Variants of a Minibinder Against Immunity Protein 50

The starting design was a helical minibinder of 84 residues that laid its first and third helices against strands and loops of its target, Immunity protein 50.

Target sequence: MSASDWARLLDDPQSIQSLYDEEPDLSKCDLFHVLVDERRDSITLGFKTAQTPVRIKSEWEGKRYNSFTFYLVFSWVEQLAVQGWAAPAHKRVSIRRDPDEKLSVAITSEEASLLFRARSVVLSAARVGLVTSSV

Starting binder sequence: SLLRKLNHKAIKATEDAFDEAAEKYQDAIEAGDKKKAEEIIKELEDIMKAAKEVLDAAGYDLEIMLMYAILKSDFDDIAAFARQ

Predicted structure:
């Protein structure tokens, strides 16, 4: 199943496709950080997942890890709309390319939404990590 | 600038220290060494203080903000596990 196909929407799809055969489903990730940066006209979304990469960078070799964290940085953001923030709610994430070639981004839950458009998106600050779990 | 380069080096050093301490914490948990695990939580707290000082000194620097947020997220998960 092709989970979300968001990798091909990146300015550089290889930034995530070099690590995964199928990129992580954003709706199954923990969205732990939303940053709106009016000075840079950007929105940055931080995701963490237990679905660790199938191929790792050489700098990660030898590390013990059970999680993967990455950011999506959207630039030239417009039409930002926020309704009903509910931080602990499960959130669905949708990114699509519109007919005018811009991206439409929707982060939604039962009672909350964060909607915006952007011209581009890049993967940033990707790393593996070790968060302690039950033995 | 030179100051920016120093701040980026400092945050990288705290990231490396954090990763090392996180491995020691996992090892202590697997060994059932509760006292050692408590000592490492304090070590992680000190590392987070050091990371916060770099963040505060860096001003508005997106890369440092994101690195700090990742460490904070990982620390919060480890601390939540420790409270169980």
């Amino acid at each position: 199943m092709s989970a979300s196909d968001w990798a091909r929407l990146l300015d550089d799809p290889q930034s995530i496709q070099s690590l995964y055969d199928e990129e992580p489903d954003l709706s199954k990730c923990d969205l732990f950080h939303v940053l709106v940066d009016e000075r840079r006209d950007s929105i940055t979304l931080g995701f963490k997942t237990a679905q660790t990469p199938v191929r790792i960078k050489s700098e990660w070799e030898g590390k013990r890890y059970n999680s993967f964290t990455f950011y999506l940085v959207f630039s030239w953001v417009e039409q930002l709309a926020v309704q009903g923030w509910a931080a602990p709610a499960h959130k669905r994430v949708s990114i699509r390319r519109d007919p005018d070639e811009k991206l439409s981004v929707a982060i939604t839950s039962e009672e909350a939404s964060l909607l915006f458009r952007a011209r581009s998106v890049v993967l940033s600050a990707a790393r593996v990590g070790l968060v302690t779990s039950s033995v | 600038s030179l100051l920016r380069k120093l701040n980026h080096k400092a945050i990288k050093a705290t990231e490396d220290a954090f990763d090392e301490a996180a491995e020691k914490y996992q090892d202590a948990i697997e060994a059932g060494d509760k006292k050692k695990a408590e000592e490492i939580i304090k070590e992680l707290e000190d590392i987070m203080k050091a990371a916060k000082e770099v963040l505060d000194a860096a001003g508005y620097d997106l890369e440092i903000m994101l690195m700090y947020a990742i460490l904070k997220s990982d620390f919060d998960d480890i601390a939540a596990f420790a409270r169980q």

Nothing was measured in a laboratory; every structure and outcome here was computed.

On the binder's first helix, Glu15, Asp19, Asp27 and Glu30 formed salt bridges with a basic patch made by target Lys63, Arg64 and Arg127. On its third helix, Leu66 and Ile70 rested against target Tyr71, Asp74 and Asp77 paired with target Lys48, and Phe81 lay along target Thr132 to Ser134. Each variant was made from the running best, initially this design, and compared with it.

The first variant combined L71Q and S73W in the third helix. Binder Leu71 had only grazed target Arg127, while Ser73 had touched target Phe32 and hydrogen-bonded to Lys48. The predicted affinity conferred by the pair trailed far behind that of the running best. No reliable bound arrangement emerged, so neither contacts nor individual blame could be assigned.

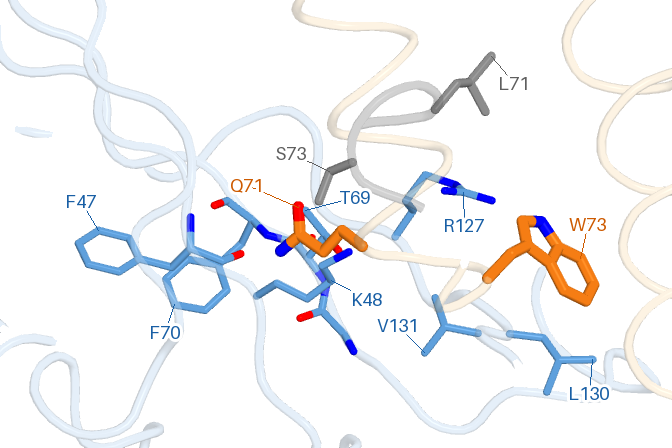
L71Q and S73W on the earlier design's pose near target Lys48 and Arg127, with old side chains gray, new ones orange and target residues blue. Here and below, any dashes link polar atoms that lie close in one sampled model; the discussion ignores those that don't recur across predictions.

S73K changed only the serine beside target Phe32 and Lys48. All told, this variant was predicted to bind more strongly, and it became the running best. Binder Lys73 lay against both residues and added a salt bridge to target Asp30. Its long chain and charged tip probably outweighed the loss of packing by binder Met65 and Ala69.

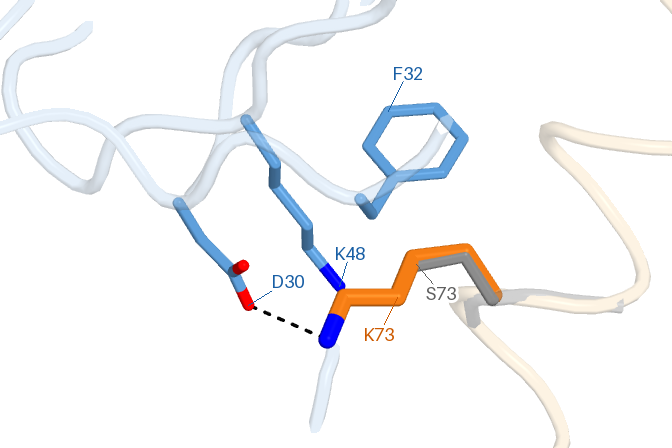
S73K beside target Asp30, Phe32 and Lys48.

D74W replaced the third-helix aspartate that bridged target Lys48 and Arg127. Modelled affinity, with the running best as reference, decreased sharply. The tryptophan leaned on target Arg127, both salt bridges vanished, and the binder shifted on the target. The bulky ring may have been hard to accommodate in the original position.

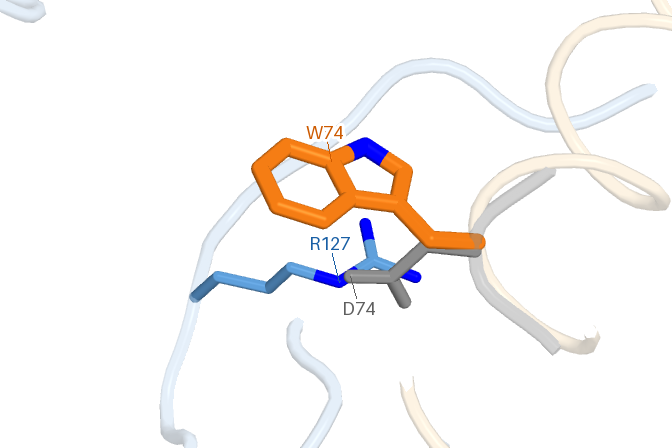
D74W near target Arg127, with the old binder laid onto the new pose.

I70F enlarged a third-helix residue seated against target Thr69, Tyr71, Ala125 and Arg127. The result was predicted to be about as effective a binder as the running best and was not kept. The ring also reached target Phe32, Phe70 and Ala126, but the wider footprint brought no evident benefit.

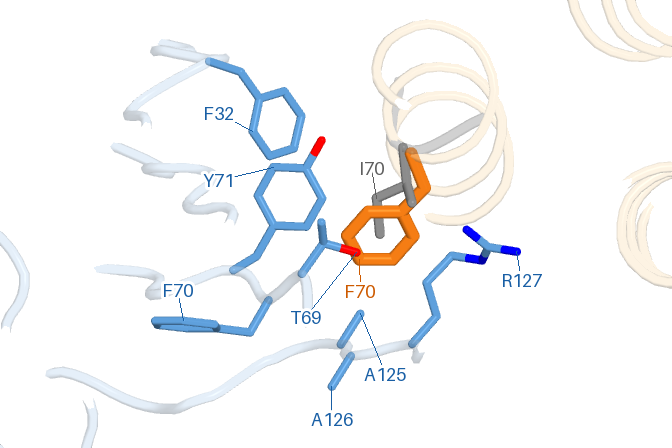
I70F among target Phe32, Thr69, Tyr71, Ala125 and Arg127.

L71D and F81L came together in the third helix, where Leu71 had brushed target Arg127 and Phe81 had covered target Thr132 to Ser134. Against the running best, the variant lost heavily on computed affinity. It could not be placed on the target with confidence. As with L71Q, a polar replacement for Leu71 might have disturbed the binder's own packing, but neither mutation was tested alone.

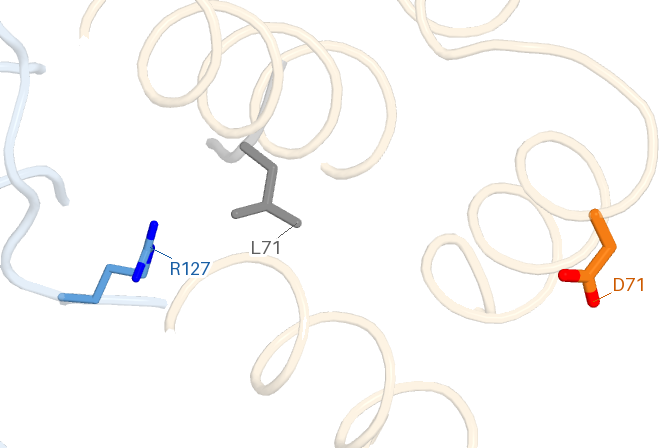
L71D near target Arg127, laid onto the earlier design's pose.

L66T shortened the third-helix leucine that touched target Thr44, Tyr71 and Ala125. The expected affinity roughly equalled that of the running best, which stayed in place. Of those partners, threonine kept only Tyr71. New packing elsewhere, including binder Met65 against target Leu35 and binder Met67 against target Arg127, may have compensated.

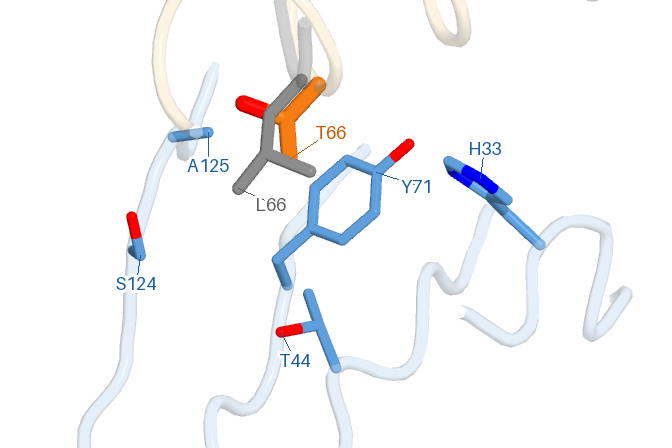
L66T beside target Thr44, Tyr71 and Ala125.

The next variant paired I29N in the first helix with L62E in the third. Binder Ile29 had rested on target Thr132, and Leu62 had skimmed target Leu35 and Arg40. Overall, it was predicted to bind much as before and was set aside. Asn29 kept the threonine contact. Glu62 formed a salt bridge with target Arg40 but approached target Asp37, so attraction and repulsion perhaps cancelled.

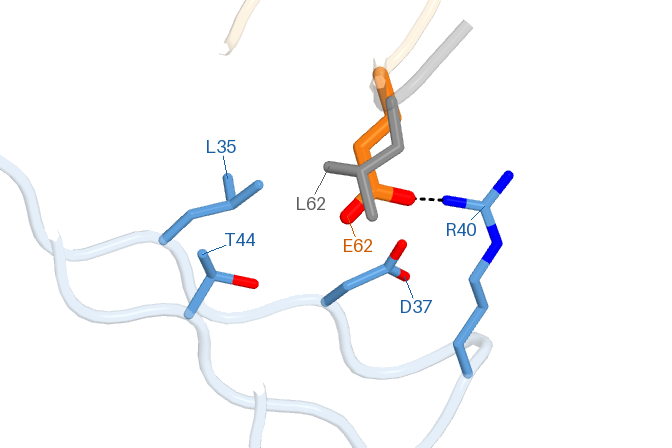
L62E near target Leu35, Asp37 and Arg40.

L66F put an aromatic ring where leucine had met target Thr44, Tyr71 and Ala125. Predicted affinity decreased relative to the running best. Phenylalanine touched the same residues, so the contacts did not explain the loss, although a rigid ring may have fitted this strand surface less comfortably.

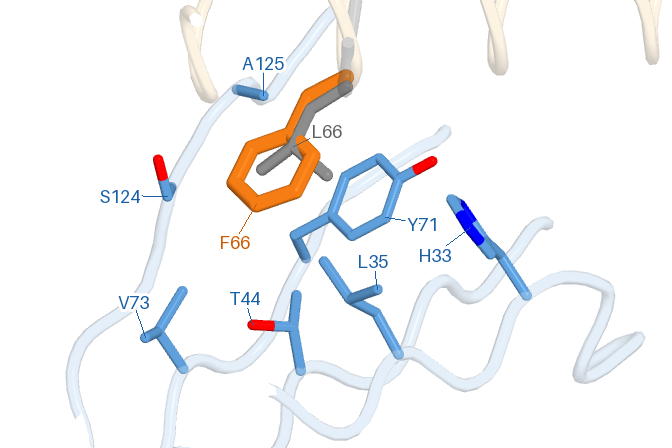
L66F beside target Thr44, Tyr71 and Ala125.

E15G and E23R removed two acids from the first helix. Glu15 had lightly touched target Arg127, while Glu23 had lain against target Arg64 and Leu130 and hydrogen-bonded to the Arg64 backbone. The variant was modelled as a binder about equal to the running best and was not retained. The Gly15 backbone bonded to target Arg127, and Arg23 merely grazed target Leu130. A new salt bridge from binder Asp16 to target Lys63 possibly offset the losses.

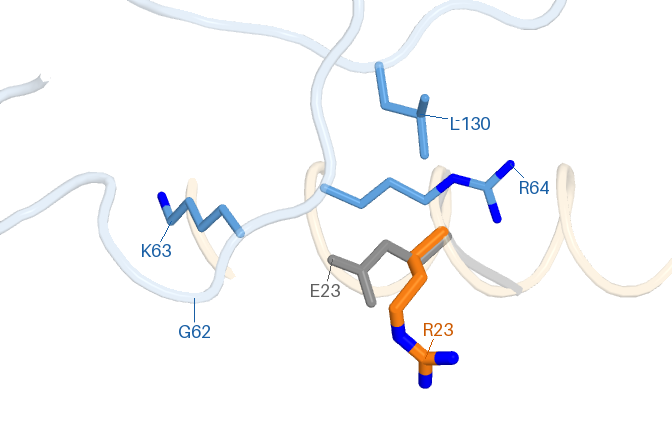
E23R near target Lys63, Arg64 and Leu130.

A22F enlarged a first-helix alanine that had scarcely reached target Leu130. Against the running best, this variant lost by a wide margin on predicted affinity. The ring contacted target Leu130, Val131 and Thr132, but binder Gln26 and Ile29 lost their hold on that loop. It probably acted as a wedge between helix and target.

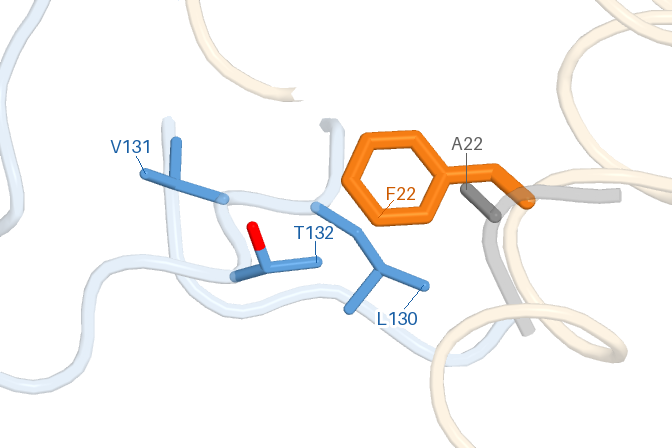
A22F beside target Leu130, Val131 and Thr132.

E23R was then made alone, replacing the glutamate that contacted target Arg64 and Leu130. Its computed affinity about matched that of the running best, and the glutamate stayed. Arginine lost the backbone hydrogen bond and kept only a faint contact with target Leu130, suggesting that the original interactions contributed little.

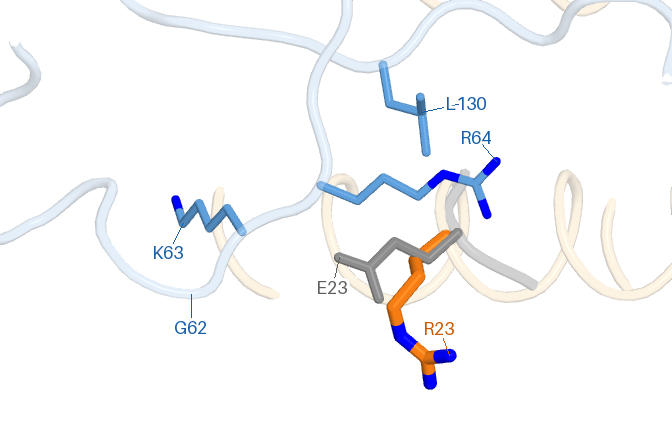
E23R with target Gly62, Lys63, Arg64 and Leu130.

M67R was combined with I70F in the third helix. Met67 had no stable target partner, whereas Ile70 sat against target Thr69, Tyr71, Ala125 and Arg127. On balance, the variant was predicted to bind more weakly. The phenylalanine repeated its earlier contacts, and Arg67 found no lasting ones. Since I70F alone had been neutral, M67R was the likelier cause, though the contacts did not show why.

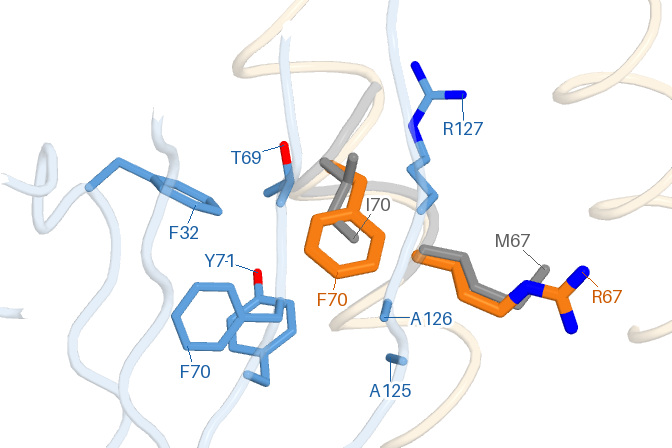
M67R and I70F with target Phe32, Thr69, Tyr71 and Arg127.

A17K and L66M changed a first-helix alanine without a regular target contact and the leucine on target Thr44, Tyr71 and Ala125. Predicted affinity increased, and both mutations joined S73K in the running best. Met66 kept the leucine's partners and added target Ser124, while Lys17 made no persistent contact. Flexible methionine plausibly followed the surface better, but its effect was not separated from that of the lysine.

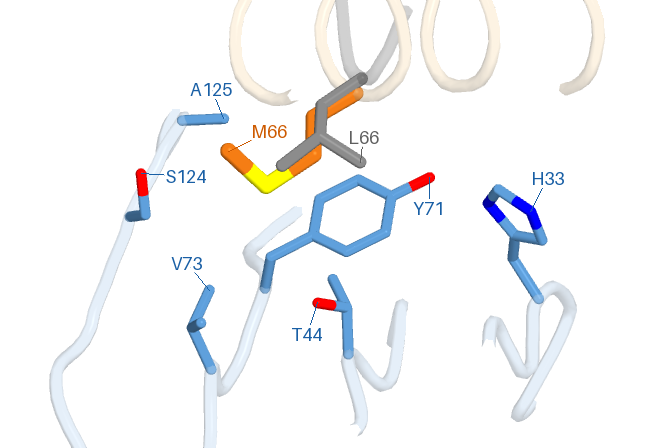
L66M among target Thr44, Tyr71, Ser124 and Ala125.

D74G and D77N neutralized the two third-helix acids paired with target Lys48. Asp74 had also bridged to target Arg127, and Asp77 had touched target Val131. This variant was predicted to be a far weaker binder than the running best. No dependable complex was obtained. Lost charge pairing, a helix loosened by glycine, or both could have been responsible.

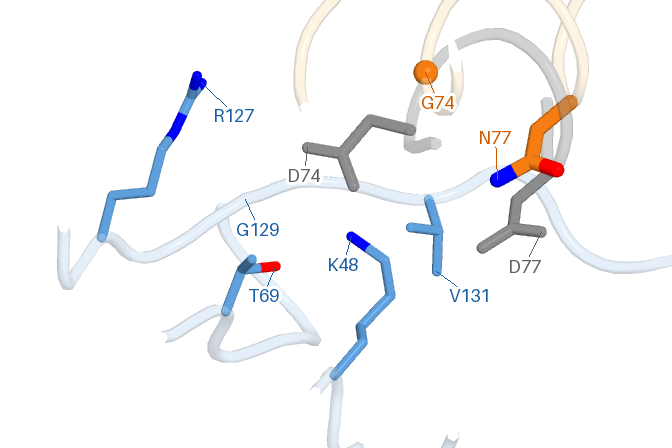
D74G and D77N with target Lys48, Arg127 and Val131.

A69V and D74P altered the same helix, where Ala69 had brushed target Phe32, His33 and Tyr71, and Asp74 had paired with target Lys48 and Arg127. The variant lost badly to the running best on expected affinity, and its placement was uncertain. Proline, which lacks the backbone hydrogen needed for helical bonding, was a likely culprit, though valine might also have crowded the interface.

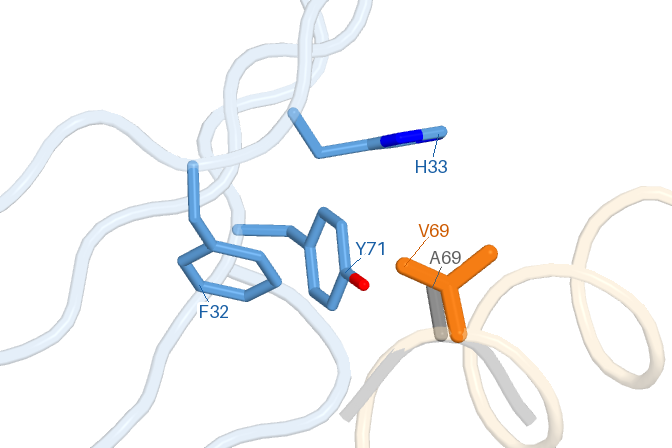
A69V with target Phe32, His33 and Tyr71.

A69G removed the methyl group from that alanine near target Phe32, His33 and Tyr71. The predicted affinity exceeded that of the running best, and the mutation was carried forward. Gly69 itself hardly touched the target, but binder Met66 now reached target Val73, and binder Glu15 formed a salt bridge with target Arg127. The smaller residue may have let the helix settle more closely.

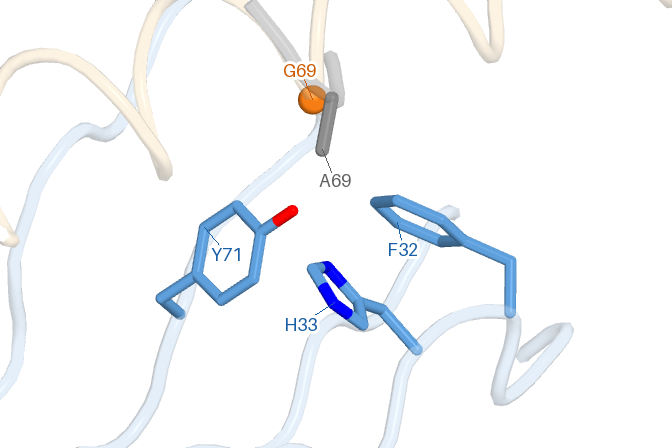
A69G with target Phe32, His33 and Tyr71.

Y60I and K73Q replaced a loop tyrosine that skimmed target Arg40 and the lysine paired with target Asp30. Taken together, they were predicted to weaken binding. Ile60 remained marginal, while Gln73 still lay against target Phe32 and Lys48 but offered Asp30 only a hydrogen bond. Loss of the salt bridge was a reasonable explanation, consistent with S73K, although Y60I could have contributed.

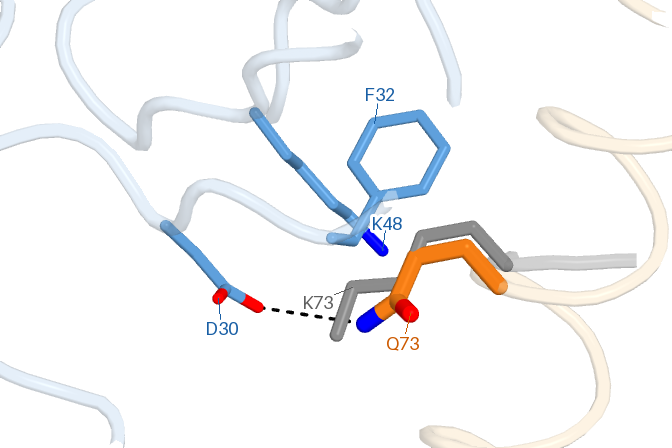
K73Q beside target Asp30, Phe32 and Lys48.

Q26N shortened a first-helix glutamine resting on target Arg64 and Thr132. Modelled affinity was essentially maintained, and the running best was unchanged. Asn26 touched target Leu130 and hydrogen-bonded to Thr132, apparently an even exchange.

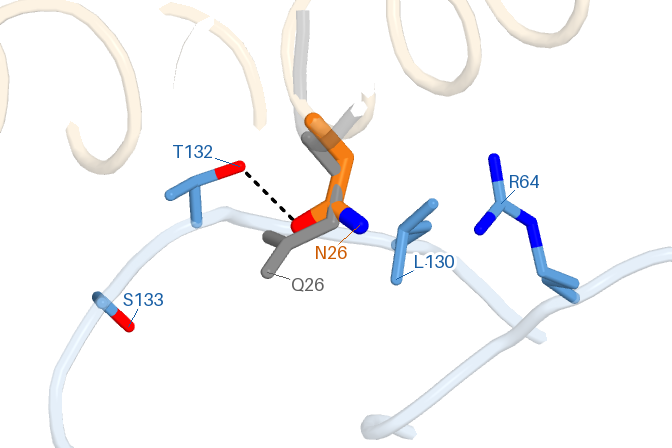
Q26N near target Arg64, Leu130 and Thr132.

D74H replaced binder Asp74, whose only salt bridge by then was to target Lys48. As a variant of the running best, it was predicted to be a similarly effective binder and was not adopted. Histidine gave up the bridge but lay against target Thr69 and Val131. That packing may have compensated, with a ring small enough to fit where tryptophan had not.

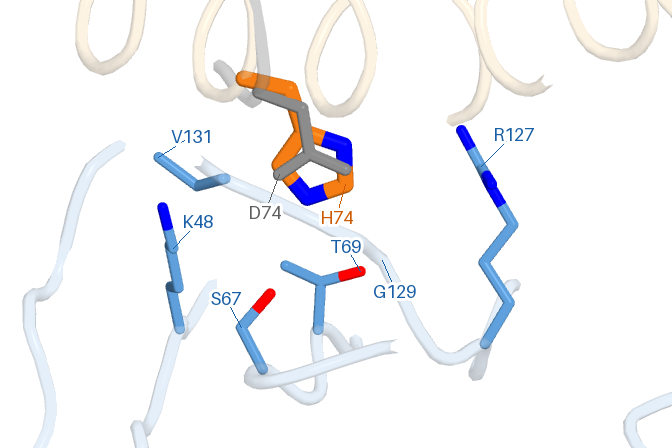
D74H among target Lys48, Thr69 and Val131.

The best design overall carried A17K, L66M, A69G and S73K. Its interface was modelled with confidence, and it was predicted to bind far better than the starting design.

Final binder sequence: SLLRKLNHKAIKATEDKFDEAAEKYQDAIEAGDKKKAEEIIKELEDIMKAAKEVLDAAGYDLEIMMMYGILKKDFDDIAAFARQ

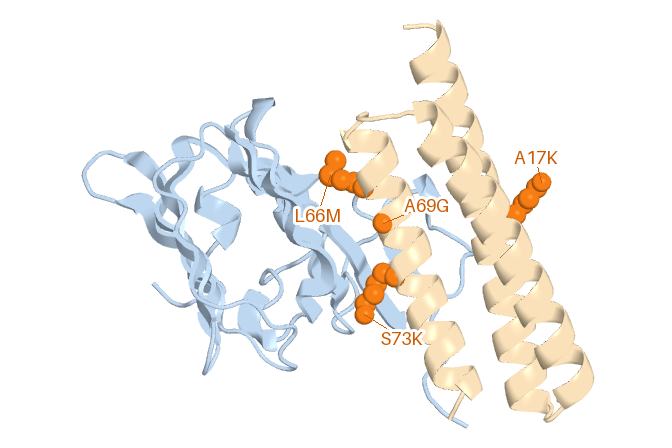
The whole final complex, with the target pale blue, the binder pale orange and side chains that differ from the start as orange spheres.

For this target, the predictions favored a third helix fitted closely to the strands. That meant flexible methionine at binder position 66 (tested only alongside Lys17), glycine at 69, and isoleucine or phenylalanine at 70, all near target Tyr71. They also favored complementary charges, with binder Lys73 facing target Asp30, binder Asp74 and Asp77 facing target Lys48, and first-helix acids at 15, 16, 19, 27 and 30 facing target Lys63, Arg64 and Arg127. Binder Tyr25, Ile29 and Phe81 covered the target loop around Thr132. Not every acid was needed, since position 23 accepted arginine and position 74 accepted histidine.

The predictions disfavored phenylalanine at binder positions 22 and 66 and tryptophan at 74. Paired mutations argued, less certainly, against polar residues at 71, arginine at 67, giving up the positive charge at 73, and glycine or proline at 74. Close fit and well-placed charge appeared to matter more than the amount of target surface a side chain could reach.